Engineer: The surface this nanobody covers takes in a helix, a neighbouring strand and nearby loops of its target, a SnoaL-like domain-containing protein from Actinomycetes. Numbering is sequential along each chain.

Target: MSLSHDDKLAIQELSNSHTRHLDNHDVEAWAGCWVPDGQFIATYGTFTGHDAIKEFIRGHIAAGKEDGARHVMTNYVIEGDGDQATVYCLVVKLQVEEPPFIIASGVYNDVVVRTSDGWKFQSRQLDVDKGVFARAEQAAGALR

Starting nanobody: EVQLVESGGGLVQAGGSLRLSCVASGIDLGDDFNAWYRQPPGNERDWVATIFDKFRFYADSVKGRFTVSRDNAKNTLYLQMNSLEPEDTATYYCWDDKAKIWGQGTLVTVSS

Structure prediction before any mutation:
Amino acid sequence: MSLSHDDKLAIQELSNSHTRHLDNHDVEAWAGCWVPDGQFIATYGTFTGHDAIKEFIRGHIAAGKEDGARHVMTNYVIEGDGDQATVYCLVVKLQVEEPPFIIASGVYNDVVVRTSDGWKFQSRQLDVDKGVFARAEQAAGALR
Amino acid sequence: EVQLVESGGGLVQAGGSLRLSCVASGIDLGDDFNAWYRQPPGNERDWVATIFDKFRFYADSVKGRFTVSRDNAKNTLYLQMNSLEPEDTATYYCWDDKAKIWGQGTLVTVSS
């Protein structure tokens, strides 16, 4: 069974809400976007389950990596059926200083599943682009 | 040129310990993401441990037995491996996330 229009909108809402939770430093809401045994996958590690996912993001926030950050999600491609889908999208991370500037960019490749509480990530894989700015090393680290 | 060079691998009996080193040149490790991965014979490369700022993260299979650390004065990443098991047999690779580069690997063989 193919995905409905409503399914594709709900999946985009999941992905957009997820990054909004990060921008608000809402660890519980951010981790709650995954199923209980879901995975956050990056080139620097694979974090399985809500406890590991929260531990990672708490450290990331405590290091100041999300201070003044805002994420933009775009260029969605969603494929699947009524119970499971893959999601491709681009992410751009901004520092909202004046003027705002781009810290980092990347690609999400996700697997999402339908649950009784709506669509949730089974896995979310982030691949950060190799960025080069005057502060390129800091920009690459900041996207996490 | 940017390089990561692992050392410290070898043959060890089950229950033993090894300390791996990864020396970086051409780039400073700093306080950004550095990781250890391992590739068991005939298998895919698996994540082992990551250090970032003061935070350290481990795969479930190695928690409590392995410790990742970094010495920025020596520009070196370390992996202390204790209570080694035959399942820990693998080639161990150092990863620098900023430069997106791997080391050449160092072989660890754990005999029963």
């Amino acid at each position: 069974m193919s995905l409905s229009h409503d399914d594709k909108l709900a999946i985009q809402e999941l992905s957009n809400s997820h990054t909004r939770h990060l921008d608000n430093h809402d660890v519980e809401a951010w981790a709650g976007c995954w199923v209980p045994d879901g995975q956050f996958i990056a080139t620097y590690g694979t974090f399985t389950g809500h406890d590991a996912i929260k531990e990672f993001i708490r450290g990331h926030i405590a290091a100041g990596k999300e201070d003044g950050a805002r994420h933009v999600m775009t260029n969605y491609v969603i494929e699947g059926d009524g119970d499971q889908a893959t999601v491709y999208c681009l992410v751009v991370k901004l520092q909202v200083e004046e003027p705002p500037f781009i810290i980092a960019s990347g690609v999400y490749n996700d697997v999402v599943v339908r649950t009784s509480d709506g669509w949730k990530f089974q896995s979310r894989q982030l691949d950060v682009d190799k960025g080069v700015f005057a502060r390129a090393e800091q920009a690459a680290g900041a996207l996490r | 040129e940017v390089q990561l060079v692992e050392s410290g691998g070898g043959l060890v009996q089950a229950g033993g310990s090894l300390r791996l080193s990864c020396v970086a040149s051409g780039i400073d490790l700093g306080d950004d993401f550095n990781a250890w991965y391992r590739q068991p014979p005939g298998n895919e490369r698996d994540w082992v441990a990551t250090i970032f700022d003061k935070f350290r993260f481990y795969a479930d299979s190695v928690k409590g037995r392995f410790t990742v650390s970094r010495d920025n004065a020596k520009n070196t990443l370390y992996l202390q491996m204790n209570s080694l098991e035959p399942e820990d047999t693998a080639t161990y690779y150092c990863w620098d996330d900023k430069a997106k580069i791997w080391g050449q690997g160092t072989l660890v063989t754990v005999s029963s």

What meets what?

Analyst: The structures and binding changes here all come from computational modelling, not measurement. The binder's Phe33 and CDR2 phenylalanines cover target Tyr44 and the helix around Phe56 and His60. Binder Tyr37, Thr50 and Trp95 hydrogen-bond to the target backbone at Thr43 and Tyr44, while framework Trp47 lies along the strand.

Engineer: Does p.Phe52Asp, in CDR2, compromise recognition of the target?

Analyst: Yes, predicted recognition is severely compromised. Phe52 rests against target His60, Ala63 and Lys65, whereas the aspartate variant has no reliable binding pose. A short, charged group probably cannot replace that hydrophobic cover, even with a lysine nearby.

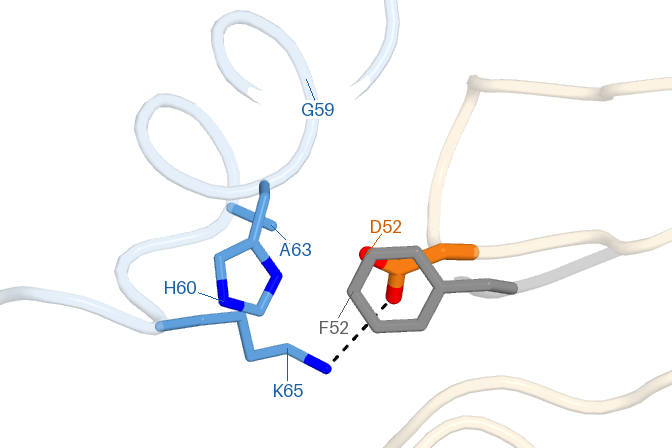
Close-up of p.Phe52Asp near target His60, Ala63 and Lys65, with the old side chain gray, the new one orange and target residues blue. Only one of the repeated predictions is pictured each time, with dashes for its possible hydrogen bonds; some don't hold up in repeat predictions, and the text doesn't count them.

Engineer: Is p.Phe55Arg, also in CDR2, beneficial, detrimental or neutral?

Analyst: Strongly detrimental in the prediction. Phe55 lies over target Gly59, and with arginine the complex becomes uncertain. Glycine leaves a flat patch on the helix, which plausibly suits a ring better than a flexible, charged chain.

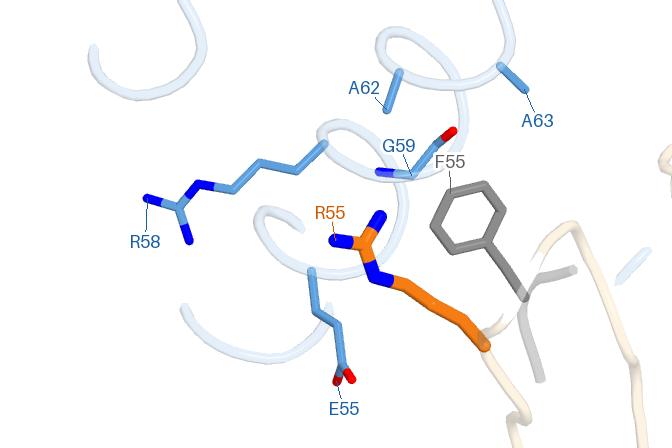
Close-up of p.Phe55Arg with target Glu55, Gly59, Ala62 and Ala63.

Engineer: What happens to binding in the CDR3 variant p.Lys98His?

Analyst: It is predicted to stay about level. Lys98 only grazes target Lys130 and Glu137. Histidine touches Gly131 and Ala134 and forms a backbone-to-backbone hydrogen bond with Gly131, but this brings no clear gain. The starting design remains the current lead.

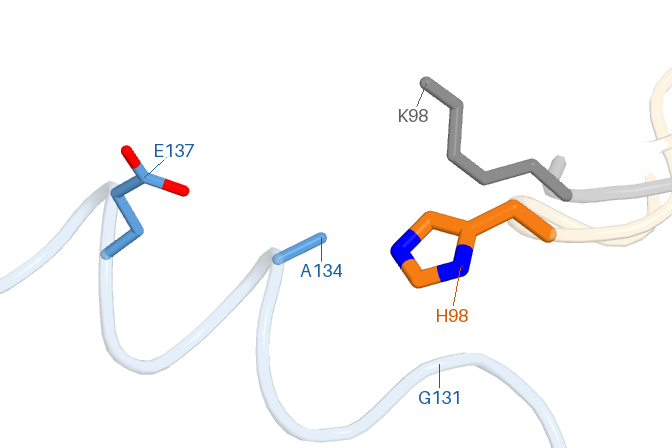
Close-up of p.Lys98His with target Gly131, Ala134 and Glu137.

Engineer: Does p.Asp53Trp make the binder less effective?

Analyst: Yes, far less effective, according to the model. Asp53, in CDR2, sits against target Ala63, and the tryptophan variant finds no convincing placement. The large ring may not fit beside the end of the helix.

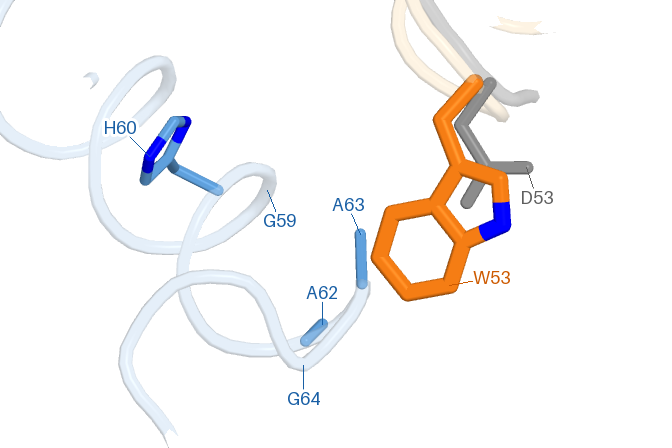
The p.Asp53Trp variant laid onto the earlier pose, near target His60, Ala62 and Ala63.

Engineer: Do p.Phe33Arg and p.Asp53Pro together compromise recognition?

Analyst: Yes, predicted recognition suffers greatly. Phe33, in CDR1, nestles among target Tyr44, Phe56 and His60, and Asp53 meets Ala63; the variant has no dependable pose. Arginine could bury a charge among rings, and proline could distort CDR2, but their effects cannot be separated.

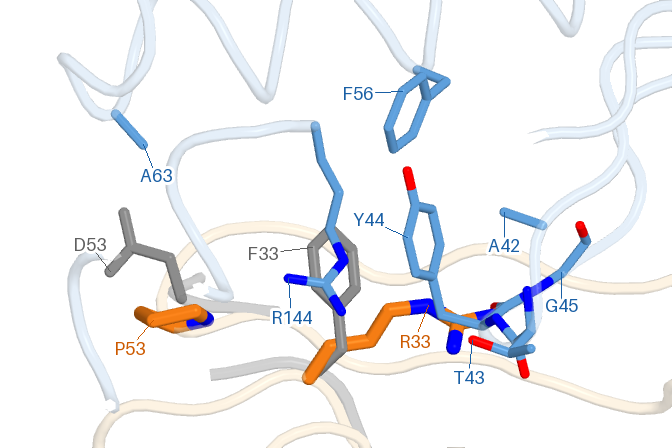
The p.Phe33Arg and p.Asp53Pro variant laid onto the earlier pose, near target Tyr44, Phe56 and Ala63.

Engineer: Which label fits p.Lys98Glu: beneficial, detrimental or neutral?

Analyst: Beneficial, by prediction, and this variant becomes the current lead. Lysine's faint contacts give way to a backbone hydrogen bond with target Gly131. Histidine makes that bond too without a gain, so it cannot be the whole explanation. A negative charge may suit nearby target Lys130, although Glu137 is also close.

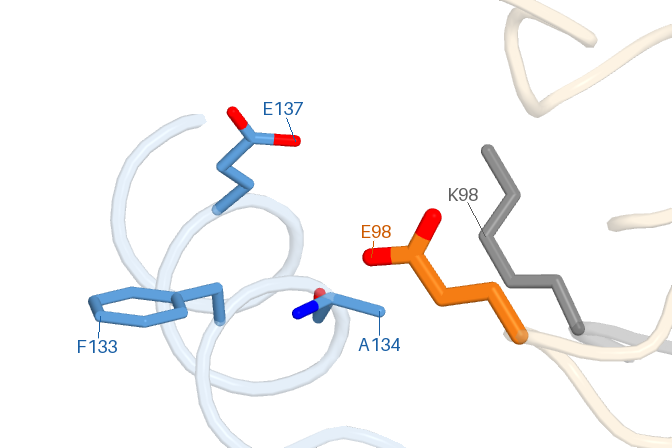
Close-up of p.Lys98Glu with target Phe133, Ala134 and Glu137.

Engineer: With Glu98 in place, what does p.Phe55Arg do to binding?

Analyst: Predicted binding drops sharply. Phe55 now covers target Gly59 and Ala62, and arginine keeps only Gly59. Binder Asp53 also leaves Ala63, and binder Lys100 loses a hydrogen bond to the backbone of target Val128. Arginine's poor showing in both backgrounds suggests this patch prefers a ring.

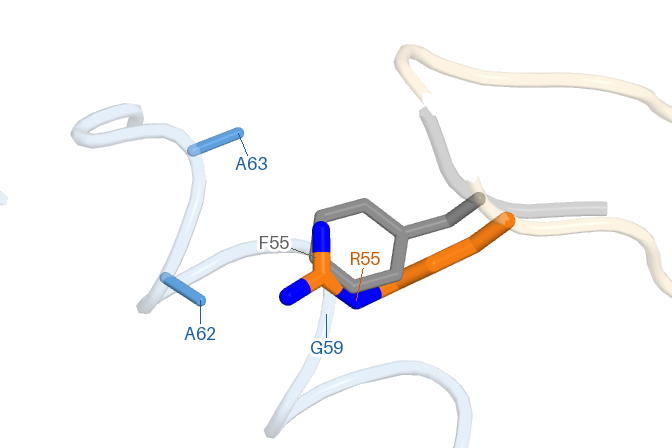
Close-up of p.Phe55Arg with target Gly59, Ala62 and Ala63.

Engineer: Do p.Phe52Leu and p.Phe55Tyr leave the binder less effective?

Analyst: No, it is predicted to be more effective, and the current lead takes on both. Leu52 preserves the contacts with target His60, Ala63 and Lys65, so a ring seems dispensable there. Tyr55 retains Gly59 and Ala62 and reaches Ala63, which binder Asp53 gives up. The binder's framework Lys63 gains a salt bridge to target Glu55. Neither substitution can take the credit alone.

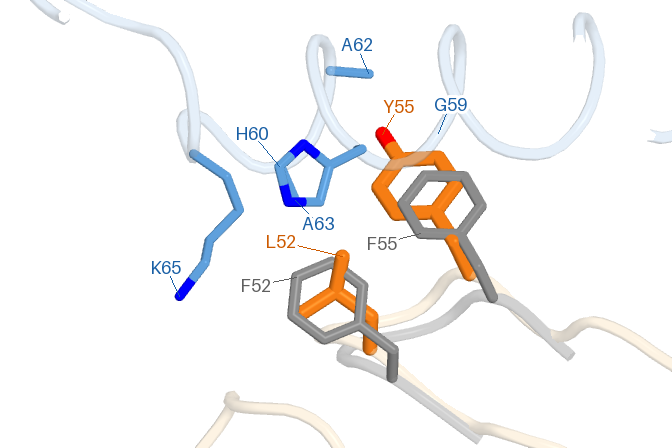
Close-up of p.Phe52Leu and p.Phe55Tyr with target Gly59, His60, Ala62, Ala63 and Lys65.

Engineer: Does p.Leu52Val compromise recognition?

Analyst: Yes, heavily, in the model. Leucine spans target His60, Ala63 and Lys65, while valine yields no trustworthy pose. Being hydrophobic is apparently insufficient: the shorter, beta-branched side chain probably lacks the reach of leucine or phenylalanine.

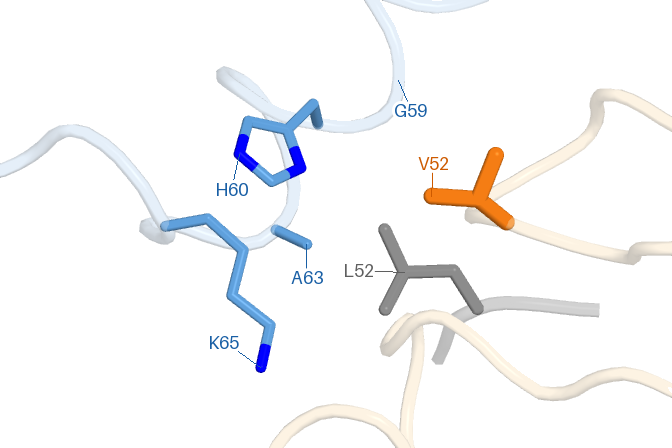
Close-up of p.Leu52Val with target His60, Ala63 and Lys65.

Engineer: Is p.Asp32Ile with p.Glu98Leu beneficial, detrimental or neutral?

Analyst: The prediction is strongly detrimental. In the current lead, Asp32 of CDR1 forms a salt bridge with target Lys65, and Glu98 just brushes Phe133. The variant cannot be placed with confidence. Isoleucine cannot form that bridge, a plausible cause, but the second substitution may contribute.

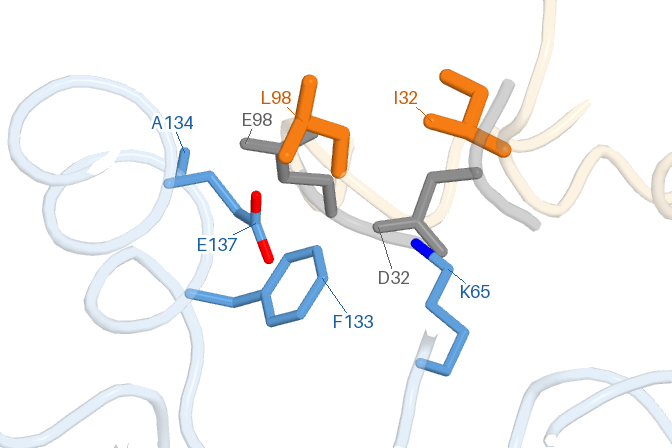
Close-up of p.Asp32Ile and p.Glu98Leu with target Lys65, Phe133 and Ala134.

Engineer: What happens to binding with p.Phe33Tyr and p.Asp97Glu?

Analyst: It is expected to rise, and both join the current lead. Tyr33 stays among target Tyr44, Phe56 and His60 and adds a hydrogen bond to His60. Glu97, in CDR3, keeps aspartate's hydrogen bond to target Thr43 and its contact with Tyr44. Meanwhile, binder Trp47 loses a hydrogen bond to the Tyr44 backbone, and binder Leu52 parts from His60. The new hydroxyl may explain the gain, but no variant isolates it.

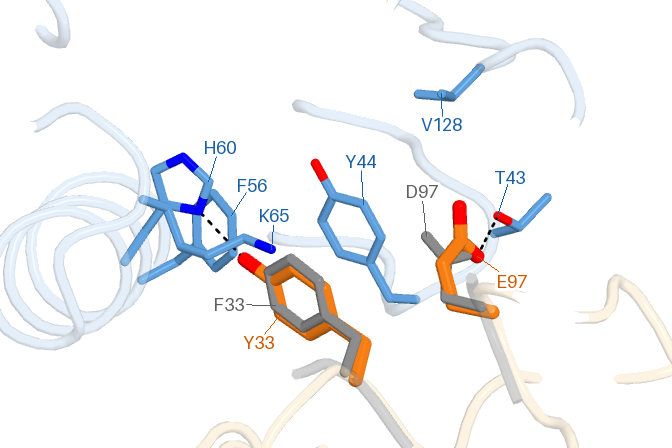
Close-up of p.Phe33Tyr and p.Asp97Glu with target Thr43, Tyr44, Phe56 and His60.

Engineer: Do p.Leu52Ile and p.Tyr55Gln render the binder less effective?

Analyst: Yes, much less effective, as modelled. The pose shifts: residue 52 trades target Ala63 and Lys65 for Phe56, and Gln55 holds Gly59 but loses Ala62 and Ala63. The salt bridges to target Lys65 and Glu55 disappear, as does binder Trp47's contact with Phe47. Beta-branching at 52, the missing ring at 55, or both could be responsible.

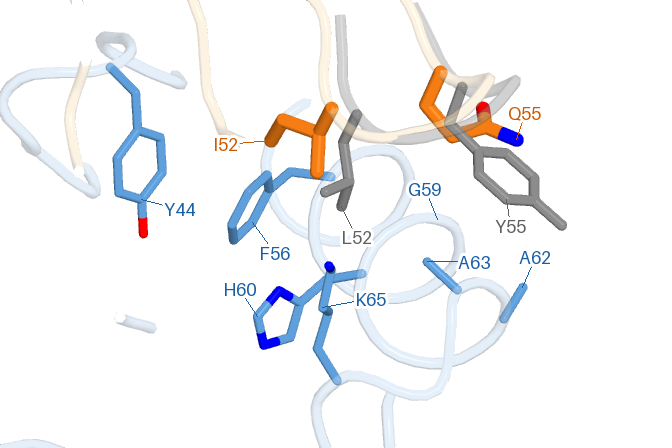
Close-up of p.Leu52Ile and p.Tyr55Gln with target Phe56, Gly59, Ala62, Ala63 and Lys65.

Engineer: Is recognition compromised by p.Leu29Tyr with p.Phe57Val?

Analyst: Yes, the model predicts a large loss. Leu29, in CDR1, has no consistent target contact, whereas Phe57, in CDR2, presses against target Phe47, Glu55 and Phe56. No credible pose emerges for the variant. Losing the ring between strand and helix is the likelier cause, though Tyr29 could disturb its own loop.

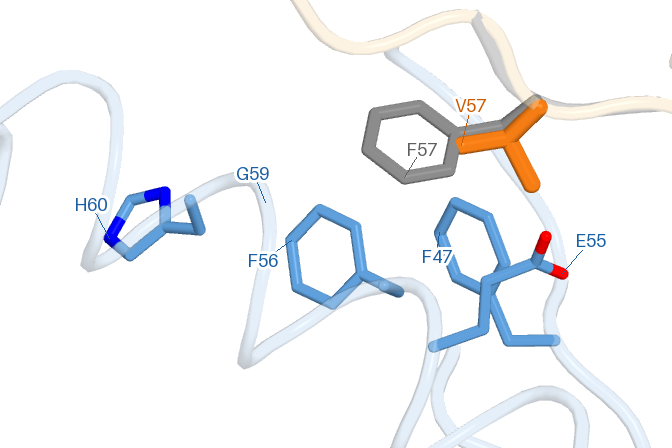
The variant containing p.Phe57Val laid onto the earlier pose, near target Phe47, Glu55 and Phe56.

Engineer: Are p.Tyr33Ser and p.Glu98Lys together beneficial, detrimental or neutral?

Analyst: Strongly detrimental, the model indicates. Tyr33 fills the space by target Tyr44, Phe56 and His60, while Glu98 only skims Phe133 and Ala134. The variant's placement is unresolved. Serine probably leaves a gap, and the return to lysine undoes an earlier gain, so both may matter.

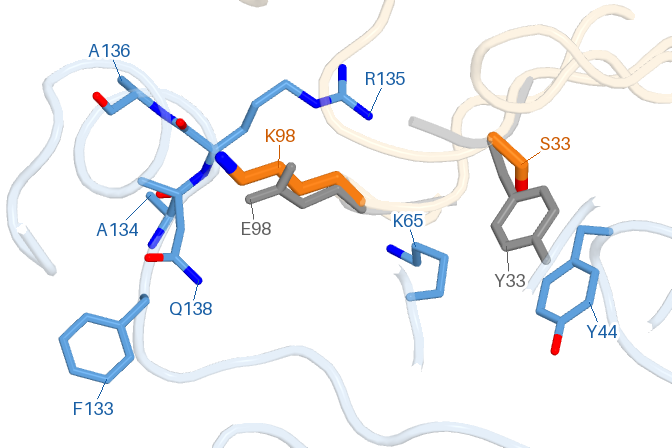
The p.Tyr33Ser and p.Glu98Lys variant laid onto the earlier pose, near target Tyr44, Phe133 and Ala134.

Engineer: What happens to binding in the p.Phe57Pro variant?

Analyst: It is expected to fall steeply. Proline keeps target Phe47 but loses Glu55 and Phe56. Binder Tyr55 moves onto those residues, hydrogen-bonding to the Phe56 backbone and abandoning Ala62 and Ala63. Binder Lys63 also loses its salt bridge to Glu55. Like the valine result, this suggests that position 57 needs a large ring, although proline may also strain the backbone.

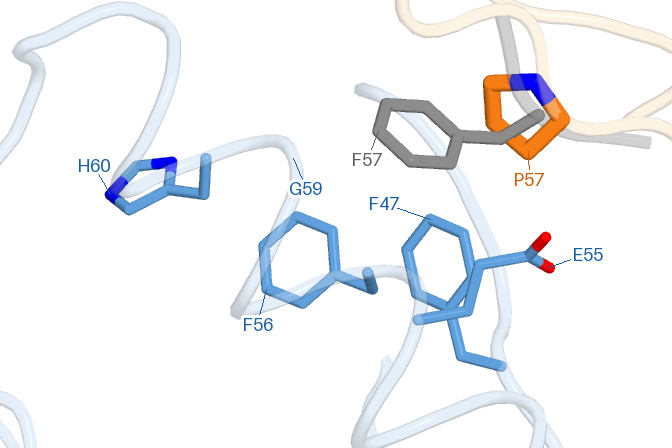
Close-up of p.Phe57Pro with target Phe47, Glu55 and Phe56.

Engineer: Which design is best overall?

Analyst: The one carrying p.Phe33Tyr, p.Phe52Leu, p.Phe55Tyr, p.Asp97Glu and p.Lys98Glu. Its predicted binding is far better than the starting design's, and its interface is modelled with confidence.

Final nanobody: EVQLVESGGGLVQAGGSLRLSCVASGIDLGDDYNAWYRQPPGNERDWVATILDKYRFYADSVKGRFTVSRDNAKNTLYLQMNSLEPEDTATYYCWDEEAKIWGQGTLVTVSS

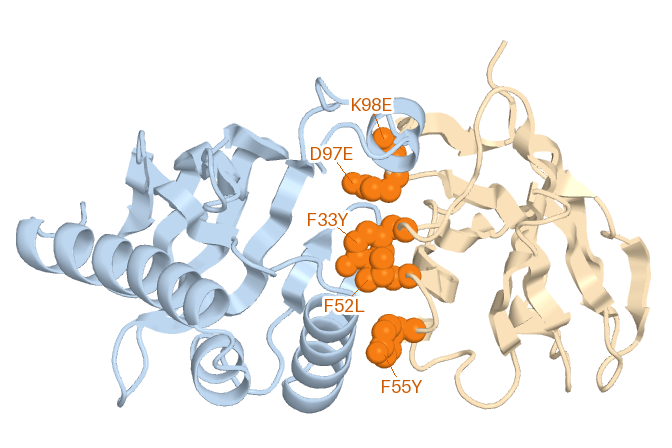
The final complex, with the target pale blue, the binder pale orange and side chains that differ from the start as orange spheres.

Engineer: What does this target want from a binder?

Analyst: The predictions favor aromatic rings at binder positions 33, 55 and 57: tyrosine against target Tyr44, Phe56 and His60, tyrosine over Gly59, Ala62 and Ala63, and phenylalanine against Phe47, Glu55 and Phe56. Position 52 suits leucine or phenylalanine, long enough to reach target Ala63 and Lys65.

Around that core, the favored design pairs binder Asp32 with target Lys65 and binder Lys63 with target Glu55. It has an acidic side chain at 97 for target Thr43 and glutamate at the peripheral position 98. Binder Tyr37, Trp47, Thr50 and Trp95 hold the target from Thr43 to Phe47, though no variant tests them.

The predictions argue against aspartate or valine at 52, tryptophan at 53, arginine at 55 and proline at 57. Small or charged residues at 33, isoleucine at 32 or 52, glutamine at 55 and valine at 57 also look unfavorable, but that evidence comes only from paired substitutions.